A nanobody against a bacterial SnoaL-like protein

The target is a bacterial SnoaL-like domain-containing protein, with this sequence: MKKVLVALFGLVAFYHAHVAADDFDYDAFVKAYYQAQVATQQPDATKEDLEHYLSFLTEDVGNQHFPNAPDDSREPDGKALMRKGMTHYLGGHTEYKAELMSYEVGYNAVVIKHKFSASGKRADGSEFSYAKTALDVLELEAGKVSVIRRYSK

The starting design is a nanobody of 124 residues: QVQLVESGGGLVQTGDSLRLSCAASGRTFSTYVMGWFRQAPGKERELVAAISWNGGYTYYADFAKGRFTISRDNAKNMLYLRMSSLKPEDTAVYYCAANEFGAGLTKRGRYEYWGQGTQVTVSS

Backbone model:
Amino acid sequence: MKKVLVALFGLVAFYHAHVAADDFDYDAFVKAYYQAQVATQQPDATKEDLEHYLSFLTEDVGNQHFPNAPDDSREPDGKALMRKGMTHYLGGHTEYKAELMSYEVGYNAVVIKHKFSASGKRADGSEFSYAKTALDVLELEAGKVSVIRRYSK
Amino acid sequence: QVQLVESGGGLVQTGDSLRLSCAASGRTFSTYVMGWFRQAPGKERELVAAISWNGGYTYYADFAKGRFTISRDNAKNMLYLRMSSLKPEDTAVYYCAANEFGAGLTKRGRYEYWGQGTQVTVSS
Repeated sequence: MKKVLVALFGLVAFYHAHVAADDFDYDAFVKAYYQAQVATQQPDATKEDLEHYLSFLTEDVGNQHFPNAPDDSREPDGKALMRKGMTHYLGGHTEYKAELMSYEVGYNAVVIKHKFSASGKRADGSEFSYAKTALDVLELEAGKVSVIRRYSK
Repeated sequence: QVQLVESGGGLVQTGDSLRLSCAASGRTFSTYVMGWFRQAPGKERELVAAISWNGGYTYYADFAKGRFTISRDNAKNMLYLRMSSLKPEDTAVYYCAANEFGAGLTKRGRYEYWGQGTQVTVSS
């Protein structure tokens, strides 16, 4: 009798990946995900907008922003840390403009090219503004984002 | 363009349950945050509940929590509102609405597409 230990792990992994990979509407996902993210950046963003965006993420999501935050490790509190950080900045923009430029999808991967510009006020009353073009590289797991990698200039 | 058509309204008694349906046209239904709104005579249209594109996130107004359930079936392009423990105060025209961009899911002004509404009347 041959033990098929690899087959058992393969079947479980294949089932979850198959559901996510084969039937997943990537175009709907990208549009929904990107608009939920943009909503968190608006001057009138609410905690409900943030929780909507966070619902796209796994609990242990890795979140890299190269080069200043290069660690993409998945940790049990990954989403909780993102919630804490994003809550701190919620509603801090006086203006936020965003454009989805292009995307590529498939194989549990999503790459989004986008640009955005923002302005706002710091805690000391000073103003800031910035404009960036970015690539967001997302890994998916069972229809949720498990790792975010952002590369911007 | 998205077209939305509500159904399932009617006259019911206090304590009754009722299920509203909203049929949506088009393949873009799965990209929308969907909402149910209601408008009583002489009042502003108000959010009842909202649901994310895949149903993974729901929001309920305080008056709806514990009594109403929003759900969606993306394969059938359908949105639902199950209402239980109905009260005379729930008497209103109920509207299905679509928010393609998802921004401001609790903000009426962000919903671009609306049905014509279905009347719910709850008698004493």

Residues are numbered sequentially along each chain, without an antibody numbering scheme. All structures and binding effects here are predicted from computer models, and none is measured.

The nanobody sits across two helical stretches of the target and the loop between them. In CDR1, T31 touches target A28. In CDR2, W53 lies against target A28, F29, A32 and F56, S52 meets target H52, Y57 covers target E51, H52 and S55, and Y59 reaches target E48. In CDR3, A103, L105 and T106 touch target A39, H52 and E48 respectively. The binder's G104 backbone hydrogen-bonds to target D49, while its K107 and R110 engage target D44. Each variant makes its swaps in the incumbent, the best binder so far.

1. Probably, W53→T + F101→T + L105→Y leaves the binder holding the target far less tightly. No reliable pose emerges. Threonine is too small to span the hydrophobic patch under W53, and tyrosine adds bulk where leucine met target H52. Either could be responsible, while F101 only grazed target Q35. The starting design remains the incumbent.

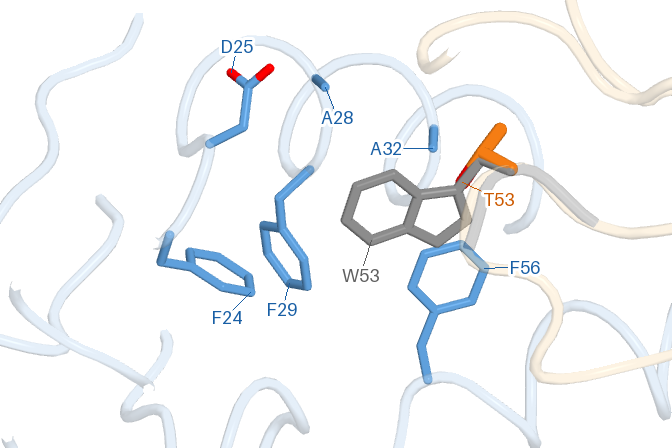
W53→T, laid onto the earlier pose near target A28, F29, A32 and F56, with the old side chain gray, the new one orange and target residues blue. Only one of the repeated predictions is pictured each time, with dashes for its possible hydrogen bonds; the text follows the consensus of the predictions, so the two can differ.

2. According to the prediction, the T31→S + Y57→F + F101→L variant binds better than the incumbent, and it takes over. The swapped positions keep their partners: S31 touches target A28, F57 covers target E51, H52 and S55 without needing a hydroxyl, and L101 skims target Q35. The binder's S30 gains a hydrogen bond to target D25, and W53 now also reaches target F24. No single swap can take the credit.

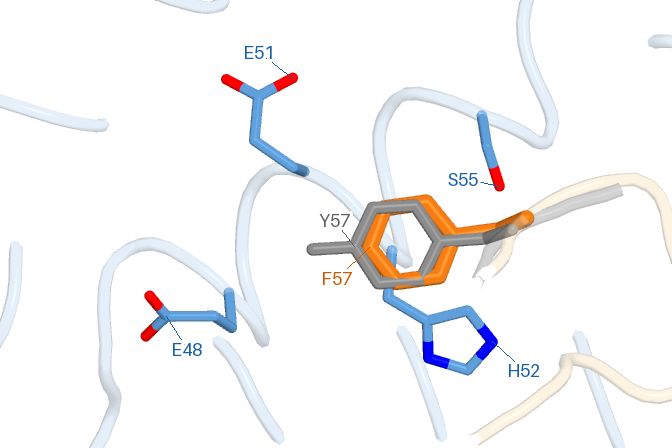
Y57→F beside target E48, E51, H52 and S55.

3. Predicted binding with W53→L + G102→F worsens sharply, and the model cannot place the binder with confidence. Leucine is hydrophobic but offers much less surface than tryptophan, which touched five target residues. Phenylalanine also puts a ring where glycine lay close to target A39, D49 and H52. Lost coverage and crowding are both plausible causes.

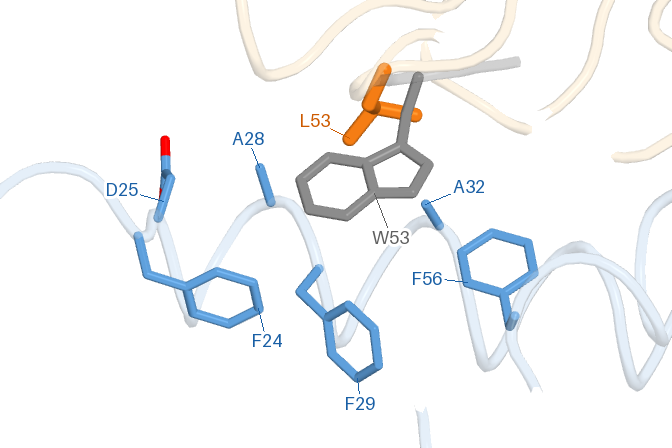
W53→L among target F24, A28, F29, A32 and F56.

4. The binder is altered by Y32→W + L105→I. Its predicted grip is thereby tightened, and this variant becomes the incumbent. Neither aromatic residue at binder position 32 makes a lasting contact with the target. I105 does what leucine did in the previous incumbent, resting against target E48 and H52 with a backbone hydrogen bond to target D49. The contacts do not explain the gain.

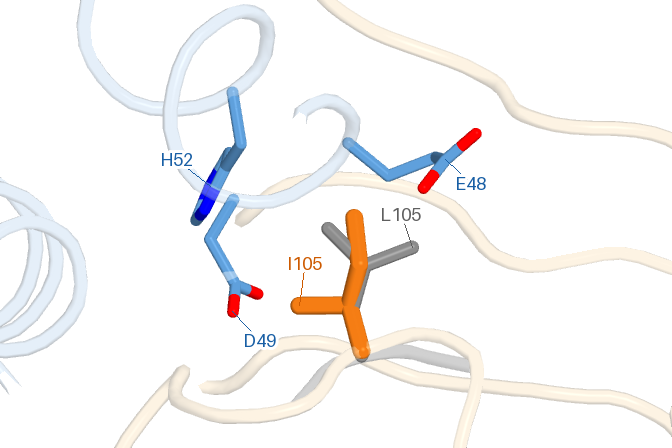
L105→I beside target E48, D49 and H52.

5. Probably, G102→S leaves the binder holding the target more tightly, so the swap is carried forward. Glycine brushed target A39, D49 and H52, and serine just as lightly brushes target Q35, A39 and H52. Elsewhere, the binder's S31 gains contact with target A32. Serine restricts the backbone more than glycine does, so it may steady CDR3 and help the neighboring loops settle.

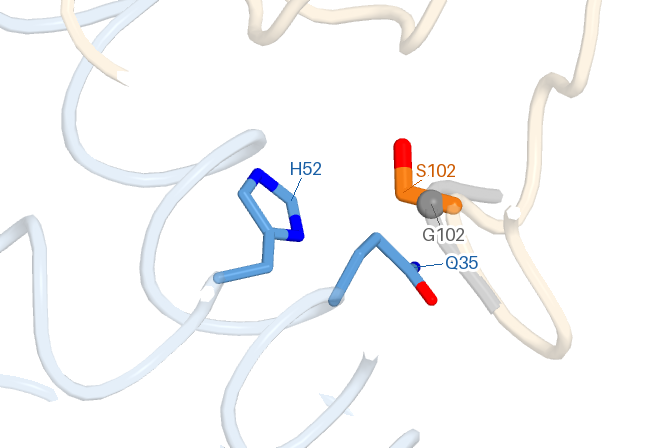
G102→S near target Q35 and H52.

6. According to the prediction, the I105→H variant binds far worse than the incumbent. It has no dependable pose. Isoleucine supplied a branched hydrocarbon surface against target E48 and H52, with its backbone bonded to target D49. A flat, polar imidazole apparently cannot fill that role, even with acidic residues nearby.

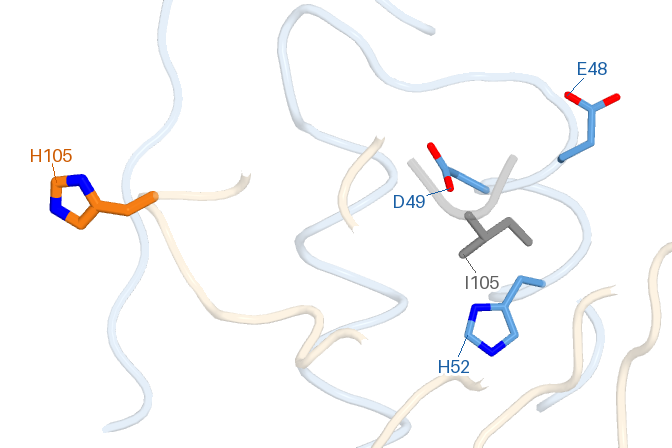
I105→H, laid onto the earlier pose, with target E48, D49 and H52.

7. Predicted binding with W53→Y + F57→T + Y59→M worsens greatly, and the binder's placement becomes uncertain. All three aromatic contacts of CDR2 change together: a smaller, more polar ring faces the hydrophobic patch, and the rings over target H52 and E48 disappear. Lost packing surface is a likely cause, though the swaps cannot be judged separately.

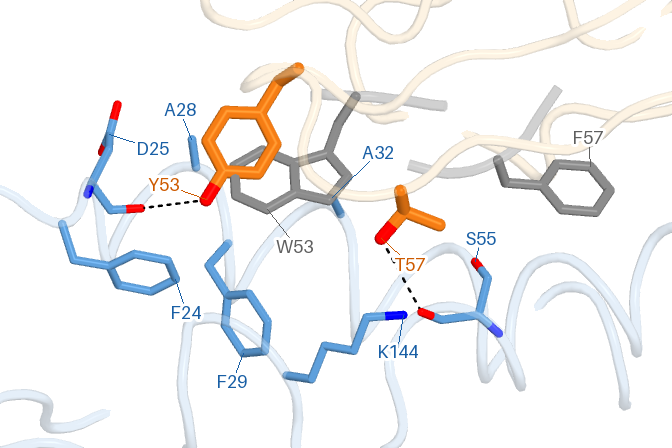
W53→Y + F57→T, with target residues including F29, A32 and S55.

8. The binder is altered by S31→I + A103→R + I105→V. Its predicted grip is thereby loosened considerably. The pose shifts. R103 trades alanine's contact with target A39 for contact with target Q42 and a salt bridge to target D44. I31 keeps target A28 but loses target K31 and A32, and the shorter V105 no longer reaches target H52. The binder's W53 and F57 also lose target F24 and S55 respectively. The new charge pair seems a poor exchange for so much packing.

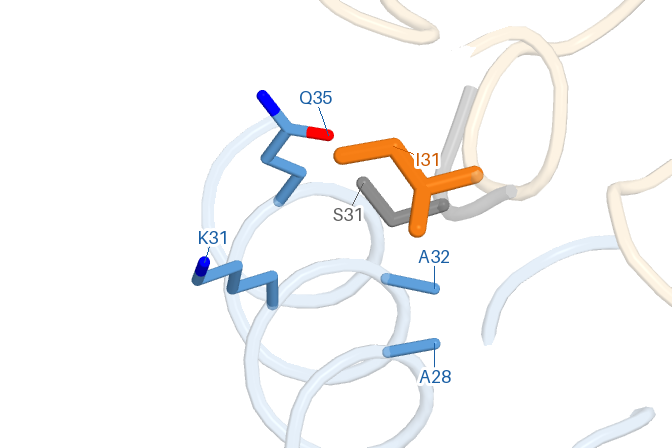
S31→I beside target A28, K31, A32 and Q35.

9. Probably, F57→N leaves the binder holding the target much less tightly. No trustworthy pose is found. This lone swap replaces a broad ring over target E51, H52 and S55 with a small amide. Since both tyrosine and phenylalanine serve here, the position appears to need ring surface, polar though its partners are.

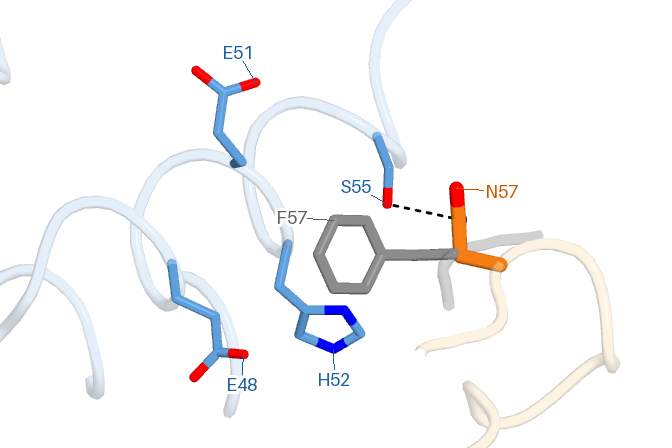
F57→N beside target E48, E51, H52 and S55.

10. According to the prediction, the W53→I + Y59→Q + S102→G variant binds far worse than the incumbent. The model settles on no convincing arrangement. Isoleucine is unlikely to span the patch from target F24 to F56, glutamine removes the ring against target E48, and glycine undoes an earlier gain. Every replacement of W53 so far has unsettled the pose, though always alongside other swaps.

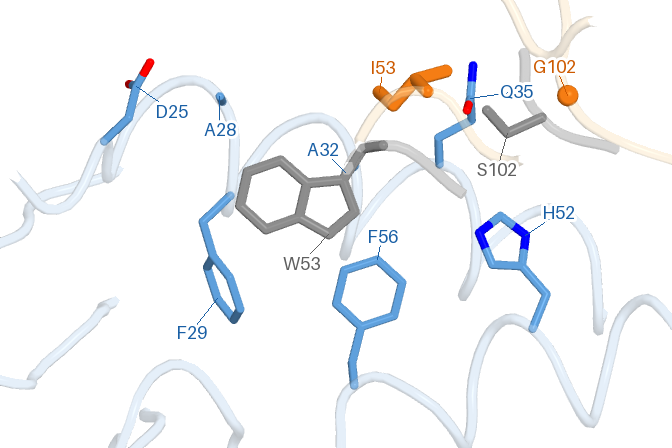
W53→I + S102→G, with target residues including F29, Q35, H52 and F56.

11. Predicted binding with S31→M + S102→G worsens markedly. M31 touches target A28 and K31 but loses target A32, and G102 only grazes target A39 and D49. The binder's W53 also parts from target F24, and its I105 from target H52. A longer side chain at position 31 may prop the binder away from the helix, although losing S102 probably contributes.

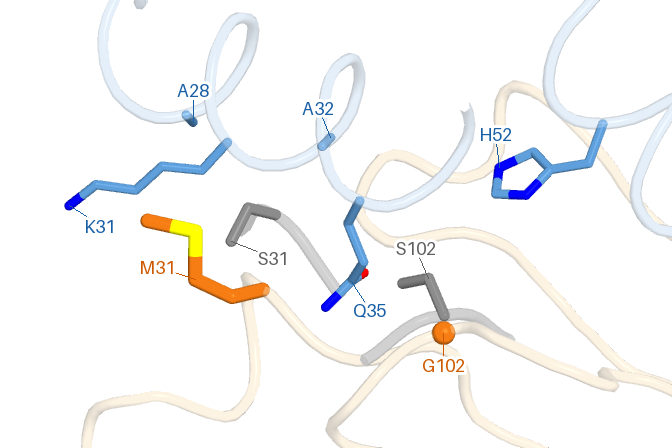
S31→M + S102→G near target A28, K31, A32, Q35 and H52.

12. The binder is altered by G104→N. Its predicted grip is thereby loosened. Asparagine keeps glycine's backbone hydrogen bond to target D49 and adds bonds to that residue and to the backbone of target D44. However, the binder's K107 loses both its hydrogen bond and its salt bridge to target D44, and A103 leaves target A39. The new side chain seems to displace more useful contacts than it makes.

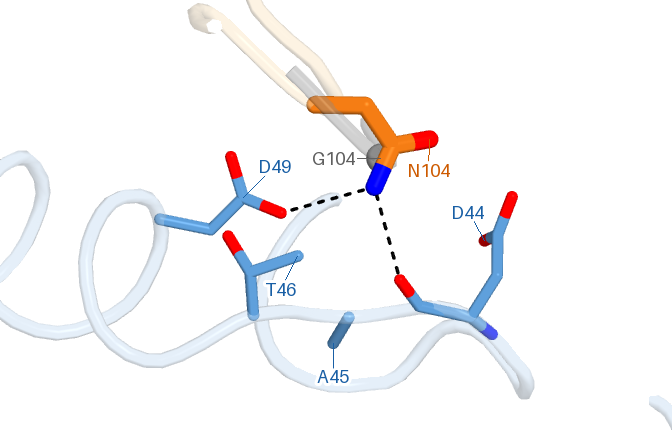
G104→N beside target D44, A45, T46 and D49.

13. Probably, S31→T + T106→R leaves the binder holding the target far less tightly. R106 keeps threonine's contact with target E48 and adds a salt bridge to it. T31, however, touches only target A28, giving up target K31 and A32, and W53 loses target F24. Even one extra methyl at position 31 may spoil the close fit, though a cost from the arginine cannot be excluded.

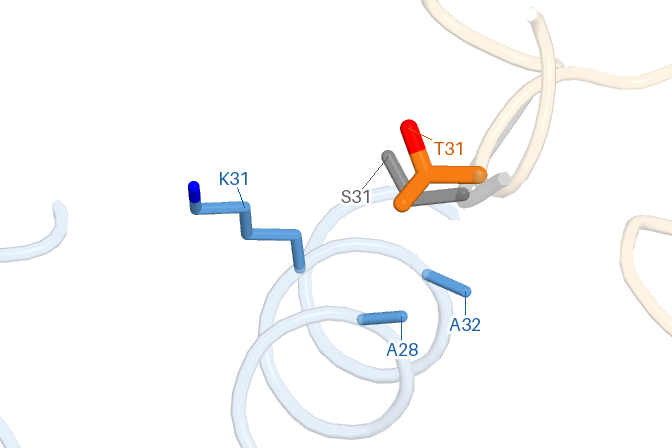
S31→T beside target A28, K31 and A32.

14. According to the prediction, the S31→K variant binds much worse than the incumbent. Lysine forms a salt bridge with target D27 and still touches target A28 and K31, but it loses target A32 and brings its positive charge near that of target K31. W53 again loses target F24, and I105 loses target H52. Repulsion may contribute, but uncharged replacements also cost the A32 and F24 contacts, which points to size as the shared problem.

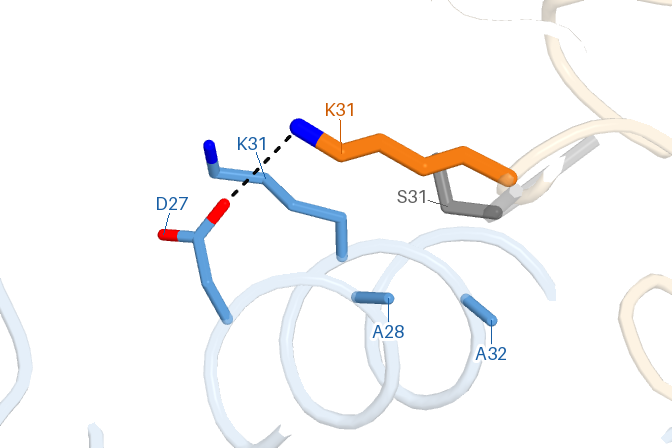
S31→K beside target D27, A28, K31 and A32.

15. Predicted binding with S102→G + T106→G + K107→A worsens steeply. G102 merely skims target A39, G106 gives up target E48, and A107 makes neither of lysine's bonds to target D44. The binder's S31 and A103 lose target A32 and A39 respectively, though S30 regains its hydrogen bond to target D25. Trimming these side chains likely removes anchors and makes CDR3 more flexible.

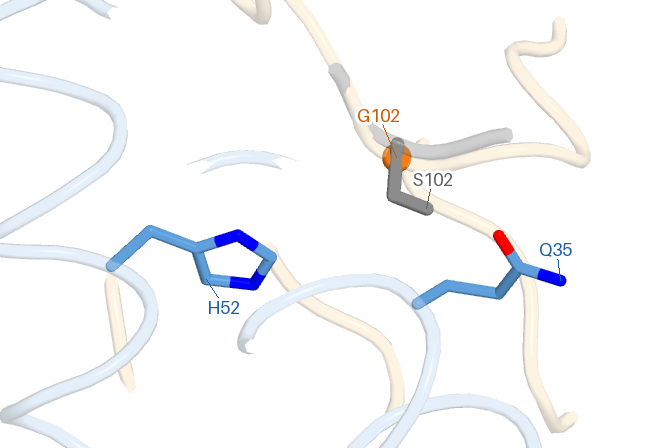
S102→G near target Q35 and H52.

16. The binder is altered by L101→G + A103→V + I105→G. Its predicted grip is thereby greatly loosened. No credible pose remains. Glycine at 105 removes the side chain against target E48 and H52, while valine adds bulk against target A39. L101 had only a glancing contact with target Q35, but two new glycines may leave the loop too mobile.

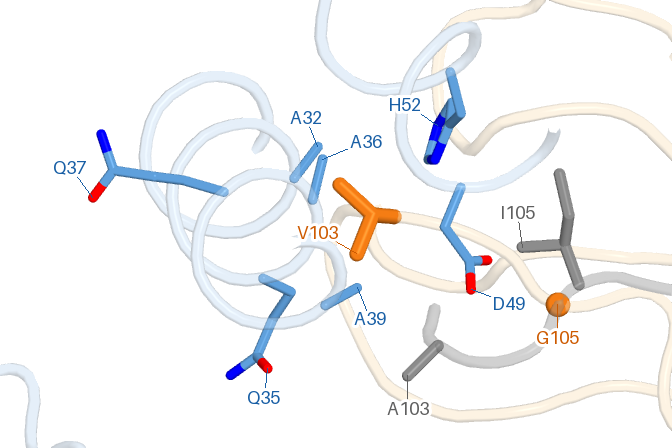
A103→V + I105→G, laid onto the earlier pose, with target residues including A39, D49 and H52.

17. Probably, L101→I + G104→P leaves the binder holding the target much less tightly. I101 loses leucine's faint touch on target Q35. P104 rests against target Q42, D44 and D49, but proline has no backbone NH to donate, and the hydrogen bond to D49 disappears. The binder's E100 and S102 gain contacts with target Q35, and its S52 with target H52, while S31, A103 and I105 lose target A32, A39 and E48 respectively. Proline plausibly reshapes the loop, though its effect is not isolated.

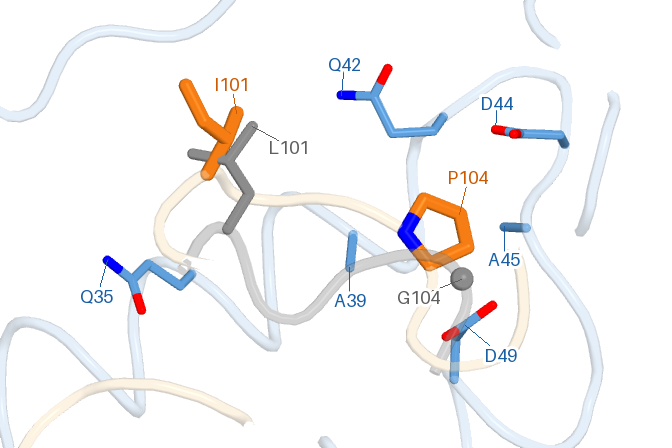
L101→I + G104→P, with target residues including Q35, A39, D44 and D49.

The best design is variant 5, which carries T31→S + Y32→W + Y57→F + F101→L + G102→S + L105→I. It has a confidently modelled interface and is predicted to bind far better than the starting design.

Its sequence is: QVQLVESGGGLVQTGDSLRLSCAASGRTFSSWVMGWFRQAPGKERELVAAISWNGGFTYYADFAKGRFTISRDNAKNMLYLRMSSLKPEDTAVYYCAANELSAGITKRGRYEYWGQGTQVTVSS

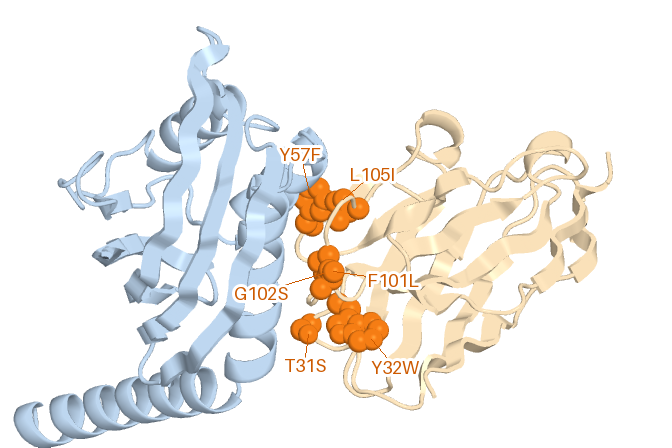
The final complex, with the target pale blue, the binder pale orange and side chains that differ from the start as orange spheres.

For this target, the predictions favor broad rings in CDR2, supported by small residues where the chains come close. Binder position 53 is best left as tryptophan, spanning target F24, A28, F29, A32 and F56. Position 57 suits an aromatic ring over target E51, H52 and S55, with Y59 retained beside target E48. Position 31 favors serine against target A28, K31 and A32.

In CDR3, the predictions favor serine at 102, alanine at 103 against target A39, and glycine at 104. Position 105 suits isoleucine or leucine against target E48 and H52, with T106 also meeting E48. The backbone at 104 and 105 should stay free to hydrogen-bond to target D49, and the positive charges of K107 and R110 should face target D44.

The predictions argue against shrinking the CDR2 rings, enlarging positions 31 and 104, or putting a polar ring at 105. They also discourage adding salt bridges or hydrogen bonds at the expense of the existing fit, since several variants gain such a bond yet are expected to bind less well.